Redesigning a nanobody against a phage tail assembly chaperone

Our target was a tail assembly chaperone from unclassified Caudoviricetes.

Target sequence: MAKDKAKKKKTFTRKGVKRYGMVEFTTPIYEESFVFPATKHLSQKIAMSLDEGKFKVLYDWLRDAGVTEEEIEAFAALDGEETREFMEAWGAGQVATLPKS

Starting nanobody, numbered sequentially along the chain: QVQLQESGGGLVQAGGSLKLSCTASGLIENINAMGWFRQIARKKREFVASIKSISGKINYLDSVKGRFIISRDDAKNTLYLQMNSLKPEDTAVYYCAAGLSFYGADDEKDYKYWGQGTQVTVSS

Computed backbone of the complex, before any changes:
């Protein structure tokens, strides 16, 4: 049996638990409120992806942060002007208690 | 609520330079973009330059590219606009703006908070 001499792959592990502060906000488009991570938690990877017009990384991050598929689908359905209003409401959102379910 | 205070405007000869400053205070942790706009007399307010908070992406109006430099000092919560090789057509009231959206940064509609404006006058 030949043992591979390749170097051990370096991985990076956070020293602590990443916790997202969540905000709650409403929009004029939907009666329901949204609970999203505060925008200050956006990574450089997401911000650069959005500069290229690619939203998939943002949606994946929202899923990982516990945002429901219903909320993500509602957000993804918006046109350009509605998206601008949504983003403004998100940025102005109030600190929320994490959902208990 | 975010408050913005501009300074650094004034009268300058064509070919000269000015540096504008804009200090942000209040709930500034939610600002995702900052920019400069200008109001030339009897015209609509136009975009000049922007910088996004997280990615650091910078955009300029084509006519100022290479002459104006936008920058930030995050420790001081201050946005700058270094204006070089000034021309009489740069004469305007310059406004600092801050936006909560990270969707765009080049349109007036992307910004929620605005300063009072500072006059820049470039004489020939």
């Amino acid at each position: 049996m030949a043992k591979d001499k390749a170097k051990k792959k370096k991985t990076f592990t956070r020293k602590g638990v990443k916790r997202y502060g969540m905000v709650e906000f409403t929009t004029p488009i939907y009666e329901e409120s949204f609970v999203f991570p505060a925008t200050k938690h956006l990574s450089q990877k997401i911000a650069m992806s959005l500069d290229e017009g690619k939203f998939k990384v943002l949606y994946d991050w929202l899923r990982d942060a516990g945002v429901t598929e219903e909320e993500i689908e509602a957000f993804a359905a918006l046109d350009g002007e509605e998206t601008r209003e949504f983003m403004e409401a998100w940025g102005a959102g109030q600190v929320a208690t994490l959902p208990k379910s | 609520q975010v408050q913005l205070q501009e300074s650094g405007g004034g009268l300058v000869q064509a070919g000269g330079s000015l540096k504008l400053s804009c200090t942000a205070s209040g709930l500034i942790e939610n600002i995702n973009a900052m920019g400069w706009f200008r109001q030339i007399a009897r015209k609509k307010r136009e975009f000049v330059a922007s910088i996004k908070s997280i990615s650091g992406k910078i955009n300029y109006l084509d006519s100022v590219k290479g002459r104006f430099i936008i920058s930030r000092d995050d420790a001081k919560n201050t946005l700058y606009l270094q204006m070089n090789s000034l021309k009489p057509e740069d004469t305007a009231v310059y406004y600092c703006a801050a936006g909560l959206s990270f969707y765009g940064a080049d349109d007036e509609k992307d910004y929620k908070y605005w300063g009072q404006g500072t006059q820049v006058t470039v004489s020939s």

Every structure and every effect on binding described here was predicted by a model, and none was measured.

We begin with N30D, S55G and F102V, one substitution in each of the nanobody's CDR loops, which together gave a poorer predicted binder. Originally, N30 hydrogen-bonded to the backbone of target G91, S55 hydrogen-bonded to target D51, and F102 lay against target T39, L42, L50 and M87. The model could not place the variant reliably, so we cannot tell which change mattered.

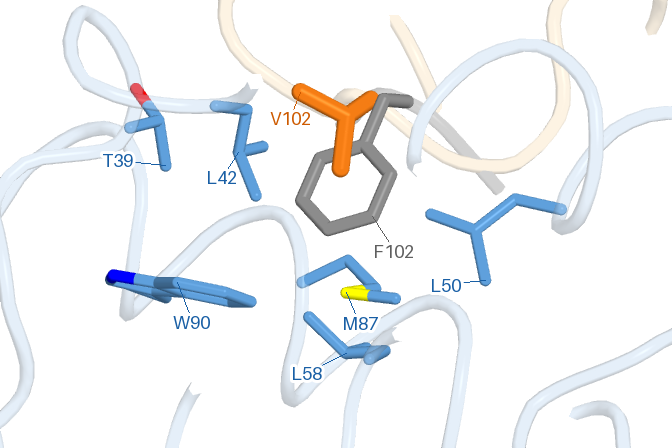
F102V beside target T39, L42, L50 and M87, with the old side chain gray, the new one orange and target residues blue. The close-ups each come from a single predicted structure, whose polar contacts are dashed; a bond that most other predictions lack is treated as absent in the text.

Back on the starting sequence, N32D in CDR1 and Y103Q in CDR3 were expected to reduce affinity. N32 had only grazed target T39, whereas Y103 had rested on target F55, T83 and M87. No trustworthy complex emerged. Glutamine may suit that largely nonpolar patch poorly, though the added charge could also have contributed.

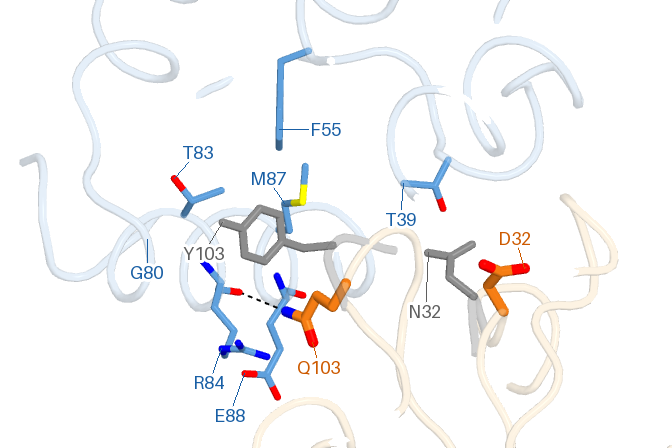
Y103Q and N32D, with target T39, F55, T83 and M87.

K52A, alone in CDR2, was predicted to be damaging. The lysine had formed a salt bridge with target D51, and with alanine the nanobody had no convincing placement. Since nothing else changed, we can reasonably infer that this charge pair helped hold the complex together.

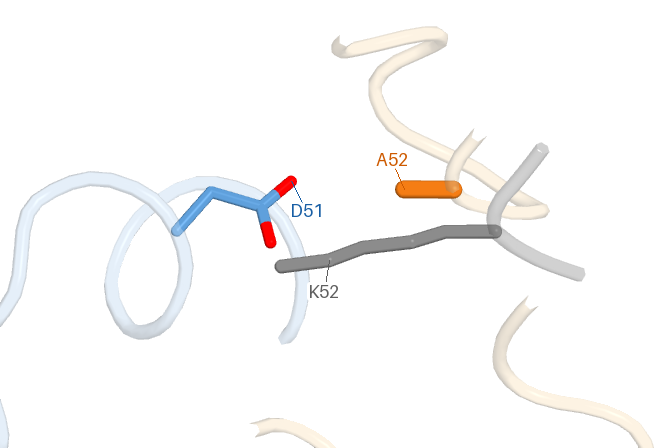
K52A beside target D51.

With S55D in CDR2 and L100R and K109Y in CDR3, the modelled interface deteriorated, and the binding geometry became uncertain. Each substitution is a suspect. S55D put an acid where serine had bonded to the acidic target D51, L100R put a charge where leucine had touched target G91 and A92, and K109Y removed the salt-bridge partner of target E81.

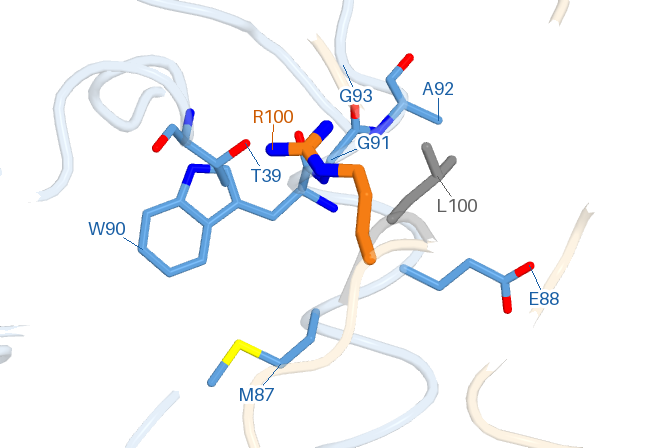
L100R laid onto the earlier design's pose, near target E88, G91 and A92.

S101D in CDR3 made the nanobody less likely to bind, by the model. Serine had sat against target M87, and the variant could not be positioned with confidence. Perhaps a carboxylate was unwelcome beside that methionine and the nearby acidic target E88.

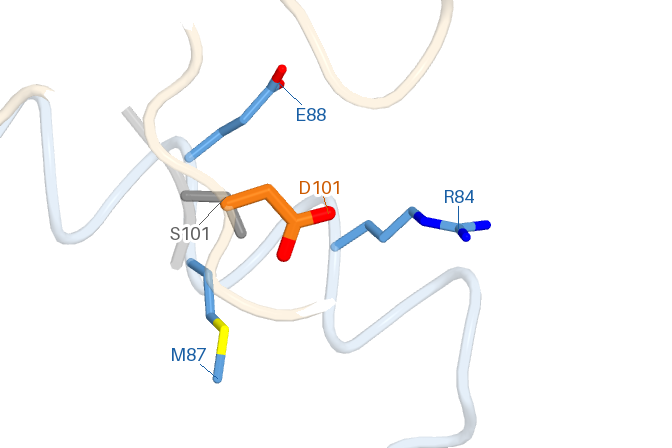
S101D with target R84, M87 and E88.

Pairing N30H with F102M produced a poorer predicted binder, and the starting sequence remained the best design so far. There was no dependable structure to inspect. Flexible methionine may have filled the patch around target L42 and L50 less well than a ring, or histidine may have disturbed the hydrogen bond to target G91.

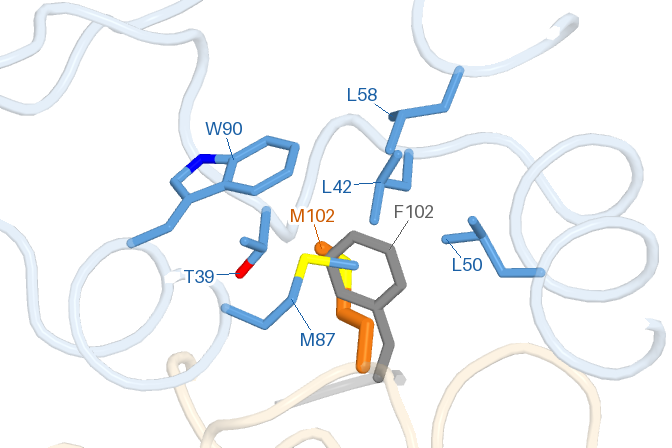
F102M among target L42, L50, M87 and W90.

L100Y in CDR3 was expected to enhance affinity. Tyrosine kept leucine's contacts with target G91 and A92 and also reached E88, so the ring plausibly covered more of that helix. Over in CDR1, the nanobody's N30 gained hydrogen bonds to target T39 and the backbone of target K40. This substitution was carried forward.

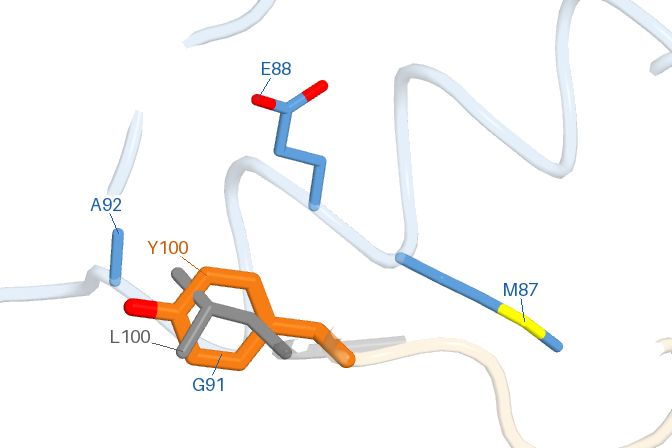
L100Y with target M87, E88, G91 and A92.

N32D with Y100W was predicted to be severely damaging. N32 had no consistent partner, while Y100 had lain along target E88, G91 and A92. Tryptophan might be too bulky there, but the complex was too uncertain to show this, and N32D had already appeared in another losing design.

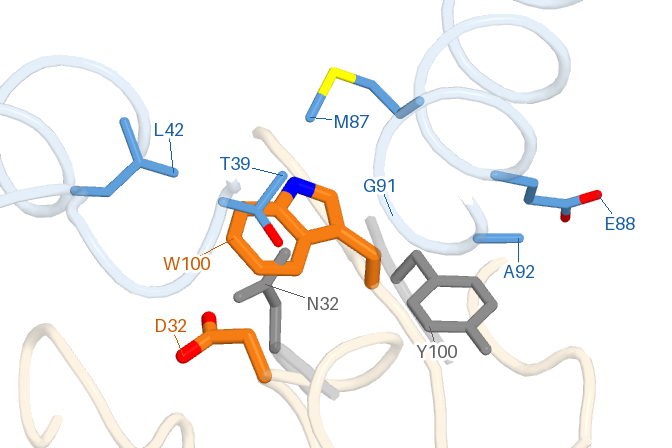
Y100W and N32D, with target T39, E88, G91 and A92.

Next came S101Y, F102H and D110S, all in CDR3, and the modelled interface deteriorated sharply. S101 had lacked a regular contact, F102 had occupied the target's hydrophobic patch, and D110 had formed a salt bridge with target R84. With no reliable placement, crowding at 101, polarity at 102 and the missing charge all remain possible causes.

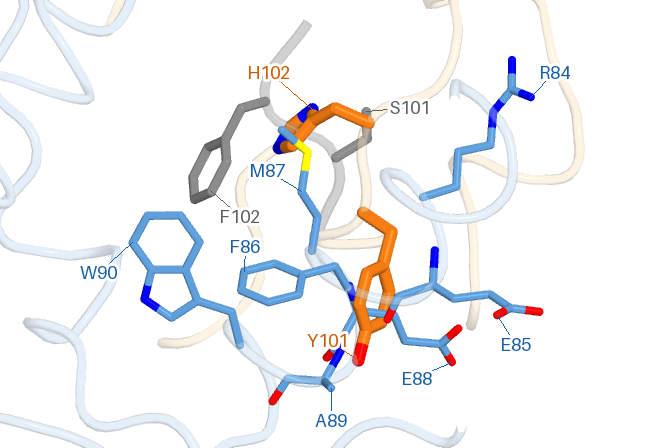
F102H and S101Y laid onto the earlier design's pose, near target R84, M87, E88 and W90.

Y100E, S101A and F102W together gave a far poorer predicted binder, with no clear binding arrangement. Glutamate replaced a ring that had touched target E88, which could set like charges against each other. Tryptophan may have overfilled the space among target L42, L50 and M87. We cannot separate out the alanine's effect here.

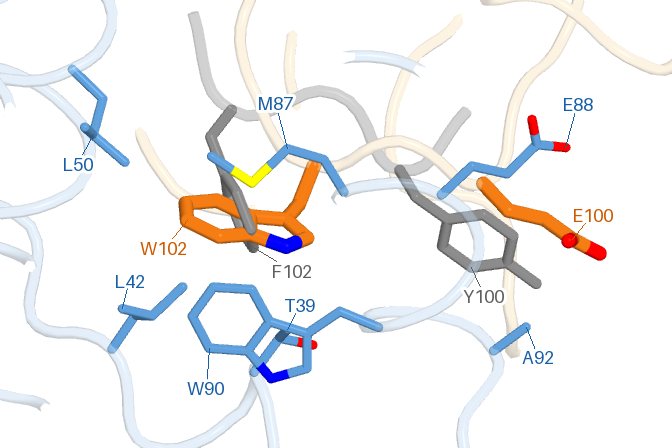
F102W and Y100E, with target L42, L50, M87 and E88.

A design carrying F102H, Y103Q and K109Y was much less likely to bind, by the model. Both rings that had flanked target M87 gave way to more polar side chains, and the lysine that had paired with target E81 was gone. Lost hydrophobic contact is a plausible reading, although no credible structure was available to confirm it.

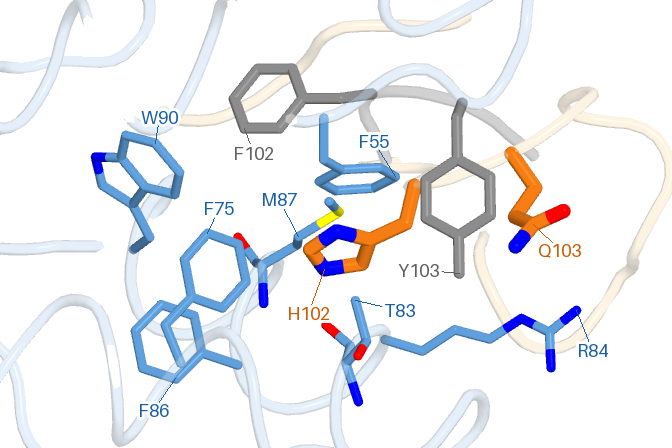
F102H and Y103Q laid onto the earlier design's pose, near target F55, T83, M87 and W90.

I54N in CDR2, with Y103E and D110Y, was expected to reduce affinity greatly. I54 had leaned on target L42, Q44 and A47, Y103 on target F55, T83 and M87, and D110 had paired with target R84. The new contacts could not be determined, but burying polar groups without partners is generally costly, and that may have applied at both 54 and 103.

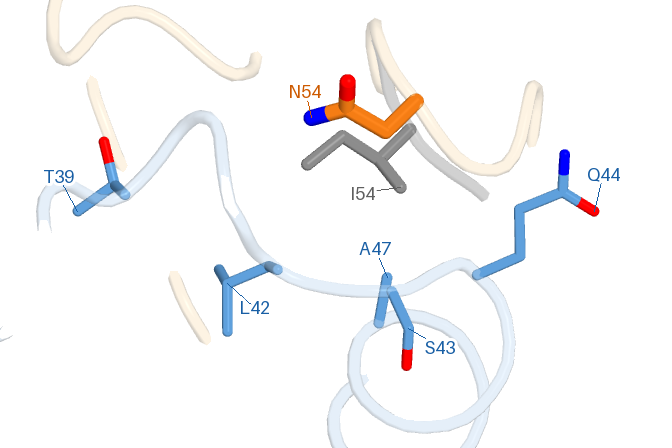
I54N laid onto the earlier design's pose, near target L42, Q44 and A47.

Y100F with Y103L was predicted to be tolerated, with no real gain, and was not kept. Both new side chains retained their predecessors' contacts, although the nanobody's K112 lost a salt bridge with target E88. Apparently neither tyrosine hydroxyl was essential in this setting.

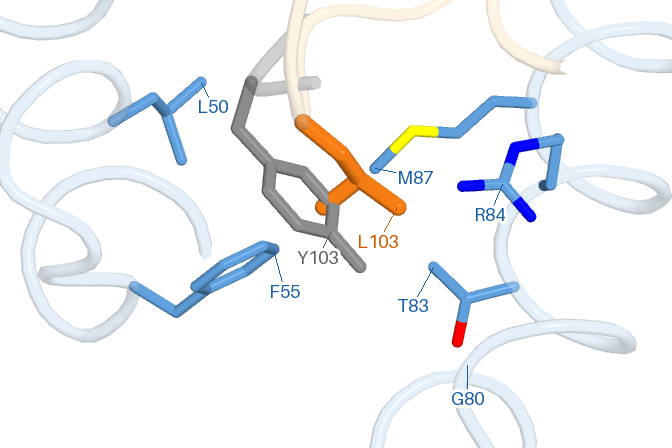
Y103L with target F55, T83 and M87.

Y103L by itself left predicted binding about the same, so the L100Y variant stayed the best design so far. Leucine met target F55, T83 and M87 just as tyrosine had, which suggests that this patch needed a nonpolar partner but not necessarily an aromatic one.

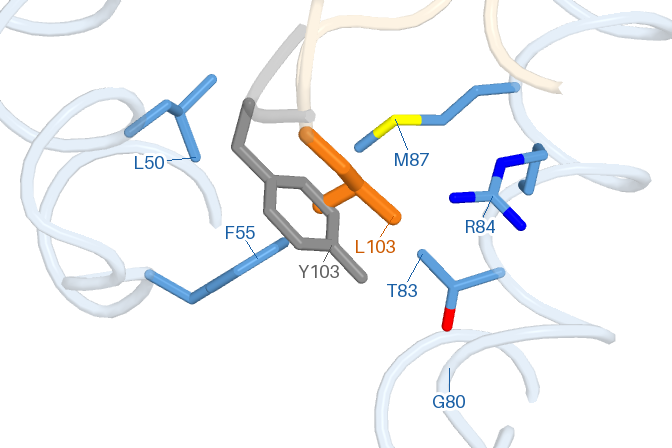
Y103L among target L50, F55, T83, R84 and M87.

With I54V, the modelled interface neither improved nor deteriorated, and isoleucine stayed. Valine, one carbon smaller, held on to target Q44 and A47 but no longer reached L42. That particular contact seems to have been dispensable.

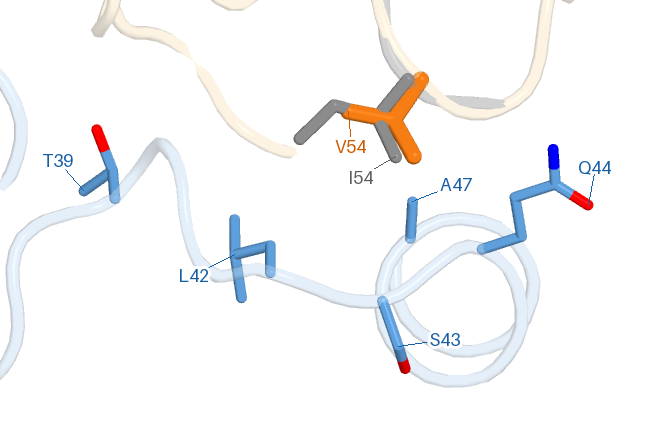
I54V with target L42, Q44 and A47.

Combining Y103L with D110H gave a better predicted binder, and both were carried forward. L103 now touched target F55, R84 and M87, while H110 only brushed target R84, with which aspartate had formed a salt bridge. The bridge between the nanobody's K112 and target E88 disappeared too. Because Y103L alone had been neutral, D110H seems to have made the difference, at least alongside leucine. The contacts do not readily explain why.

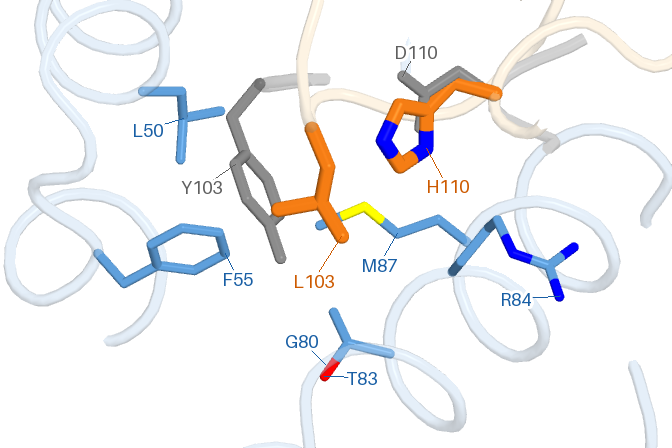
Y103L and D110H, with target F55, R84 and M87.

G99A in CDR3 was predicted to be tolerated, without a clear benefit, and was set aside. Glycine had no regular partner, and alanine just reached target E88. The backbones of the nanobody's Y100 and S101 gained hydrogen bonds to that glutamate, while its N30 lost a backbone hydrogen bond to target T39. The gains and the loss may have cancelled.

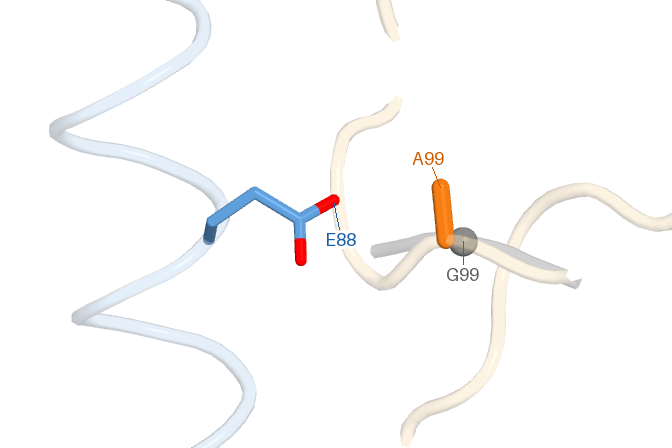
G99A beside target E88.

S53T in CDR2, together with G99A and S101A, was predicted to be advantageous, and all three were kept. Position 53 made no consistent contact before or after, and A99 again only skimmed target E88. But where S101 had grazed target M87, A101 settled against target R84, M87 and E88, and its backbone, like that of Y100, hydrogen-bonded to the glutamate. G99A alone had produced such bonds without a gain, so closer nonpolar packing at 101 is an attractive explanation. Still, we cannot exclude a contribution from S53T or from the combination.

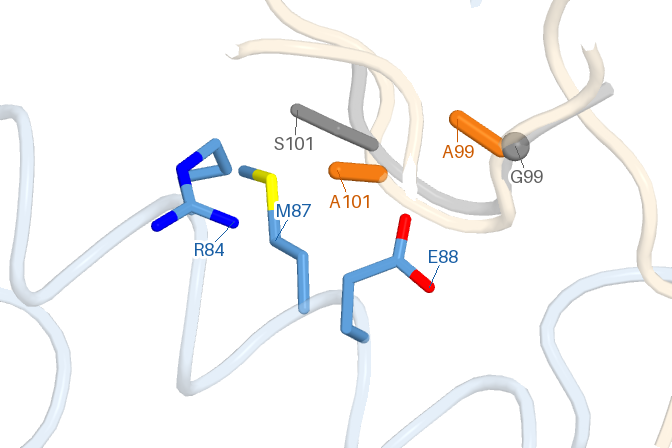
S101A and G99A, with target R84, M87 and E88.

Y100F, K109E and K112Y, all in CDR3, gave a far poorer predicted binder. Yet F100 kept tyrosine's contacts, E109 remained at the fringe of target R84, and Y112 touched target E88 as lysine had. The visible losses were in CDR1, where L27 left target A92 and N30 lost its hydrogen bond to the backbone of target K40. These hardly explain so large a drop. Since Y100F had been tolerated earlier, we might suspect the removal of two positive charges and the addition of a negative one near an acidic stretch of the target.

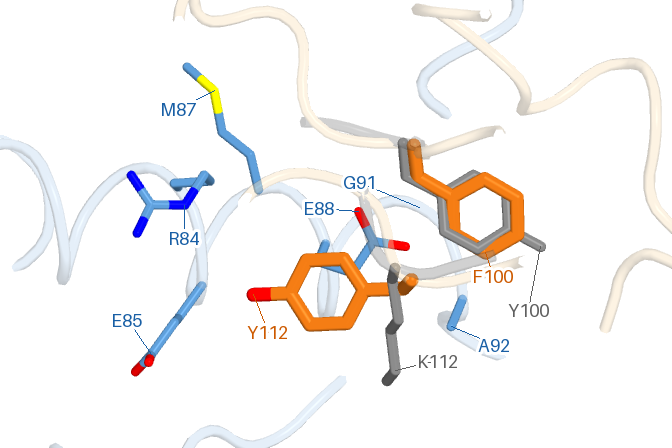
Y100F and K112Y, with target R84, E88, G91 and A92.

The best design overall therefore carried S53T, G99A, L100Y, S101A, Y103L and D110H. It was a far better predicted binder than the start, although the model was only moderately confident of its interface.

Its sequence was: QVQLQESGGGLVQAGGSLKLSCTASGLIENINAMGWFRQIARKKREFVASIKTISGKINYLDSVKGRFIISRDDAKNTLYLQMNSLKPEDTAVYYCAAAYAFLGADDEKHYKYWGQGTQVTVSS

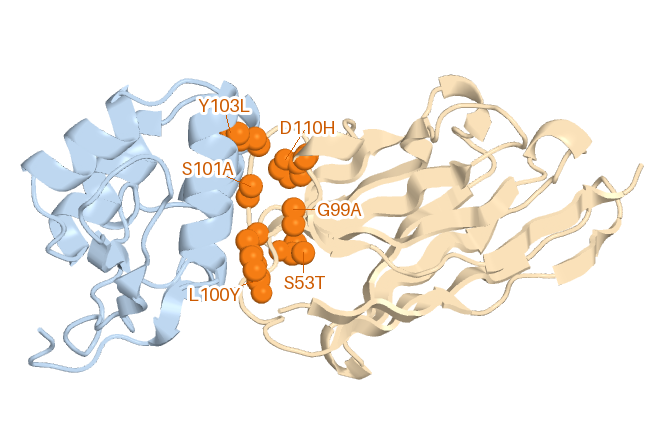
The whole final complex, with the target pale blue, the nanobody pale orange and side chains that differ from the start as orange spheres.

So what did this target want from a binder? The predictions favored a largely nonpolar stretch of CDR3 laid against the target helix that carries M87. That meant an aromatic ring at 100 over target E88, G91 and A92, a small alanine at 101, phenylalanine at 102 against target T39, L42, L50, M87 and W90, and leucine or tyrosine at 103. Histidine at 110 was favored alongside that leucine. Around this core, the best design kept N30 for hydrogen bonds to the target backbone, K52 and S55 as partners for target D51, and an aliphatic side chain at 54, where valine also served.

The predictions argued most directly against removing the nanobody's K52 or placing aspartate at 101. More tentatively, because these substitutions came in groups, they disfavored replacing N30, S55 or F102, putting aspartate at 32, a charge or tryptophan at 100, or glutamine or glutamate at 103, and stripping the positive charge from 109 and 112.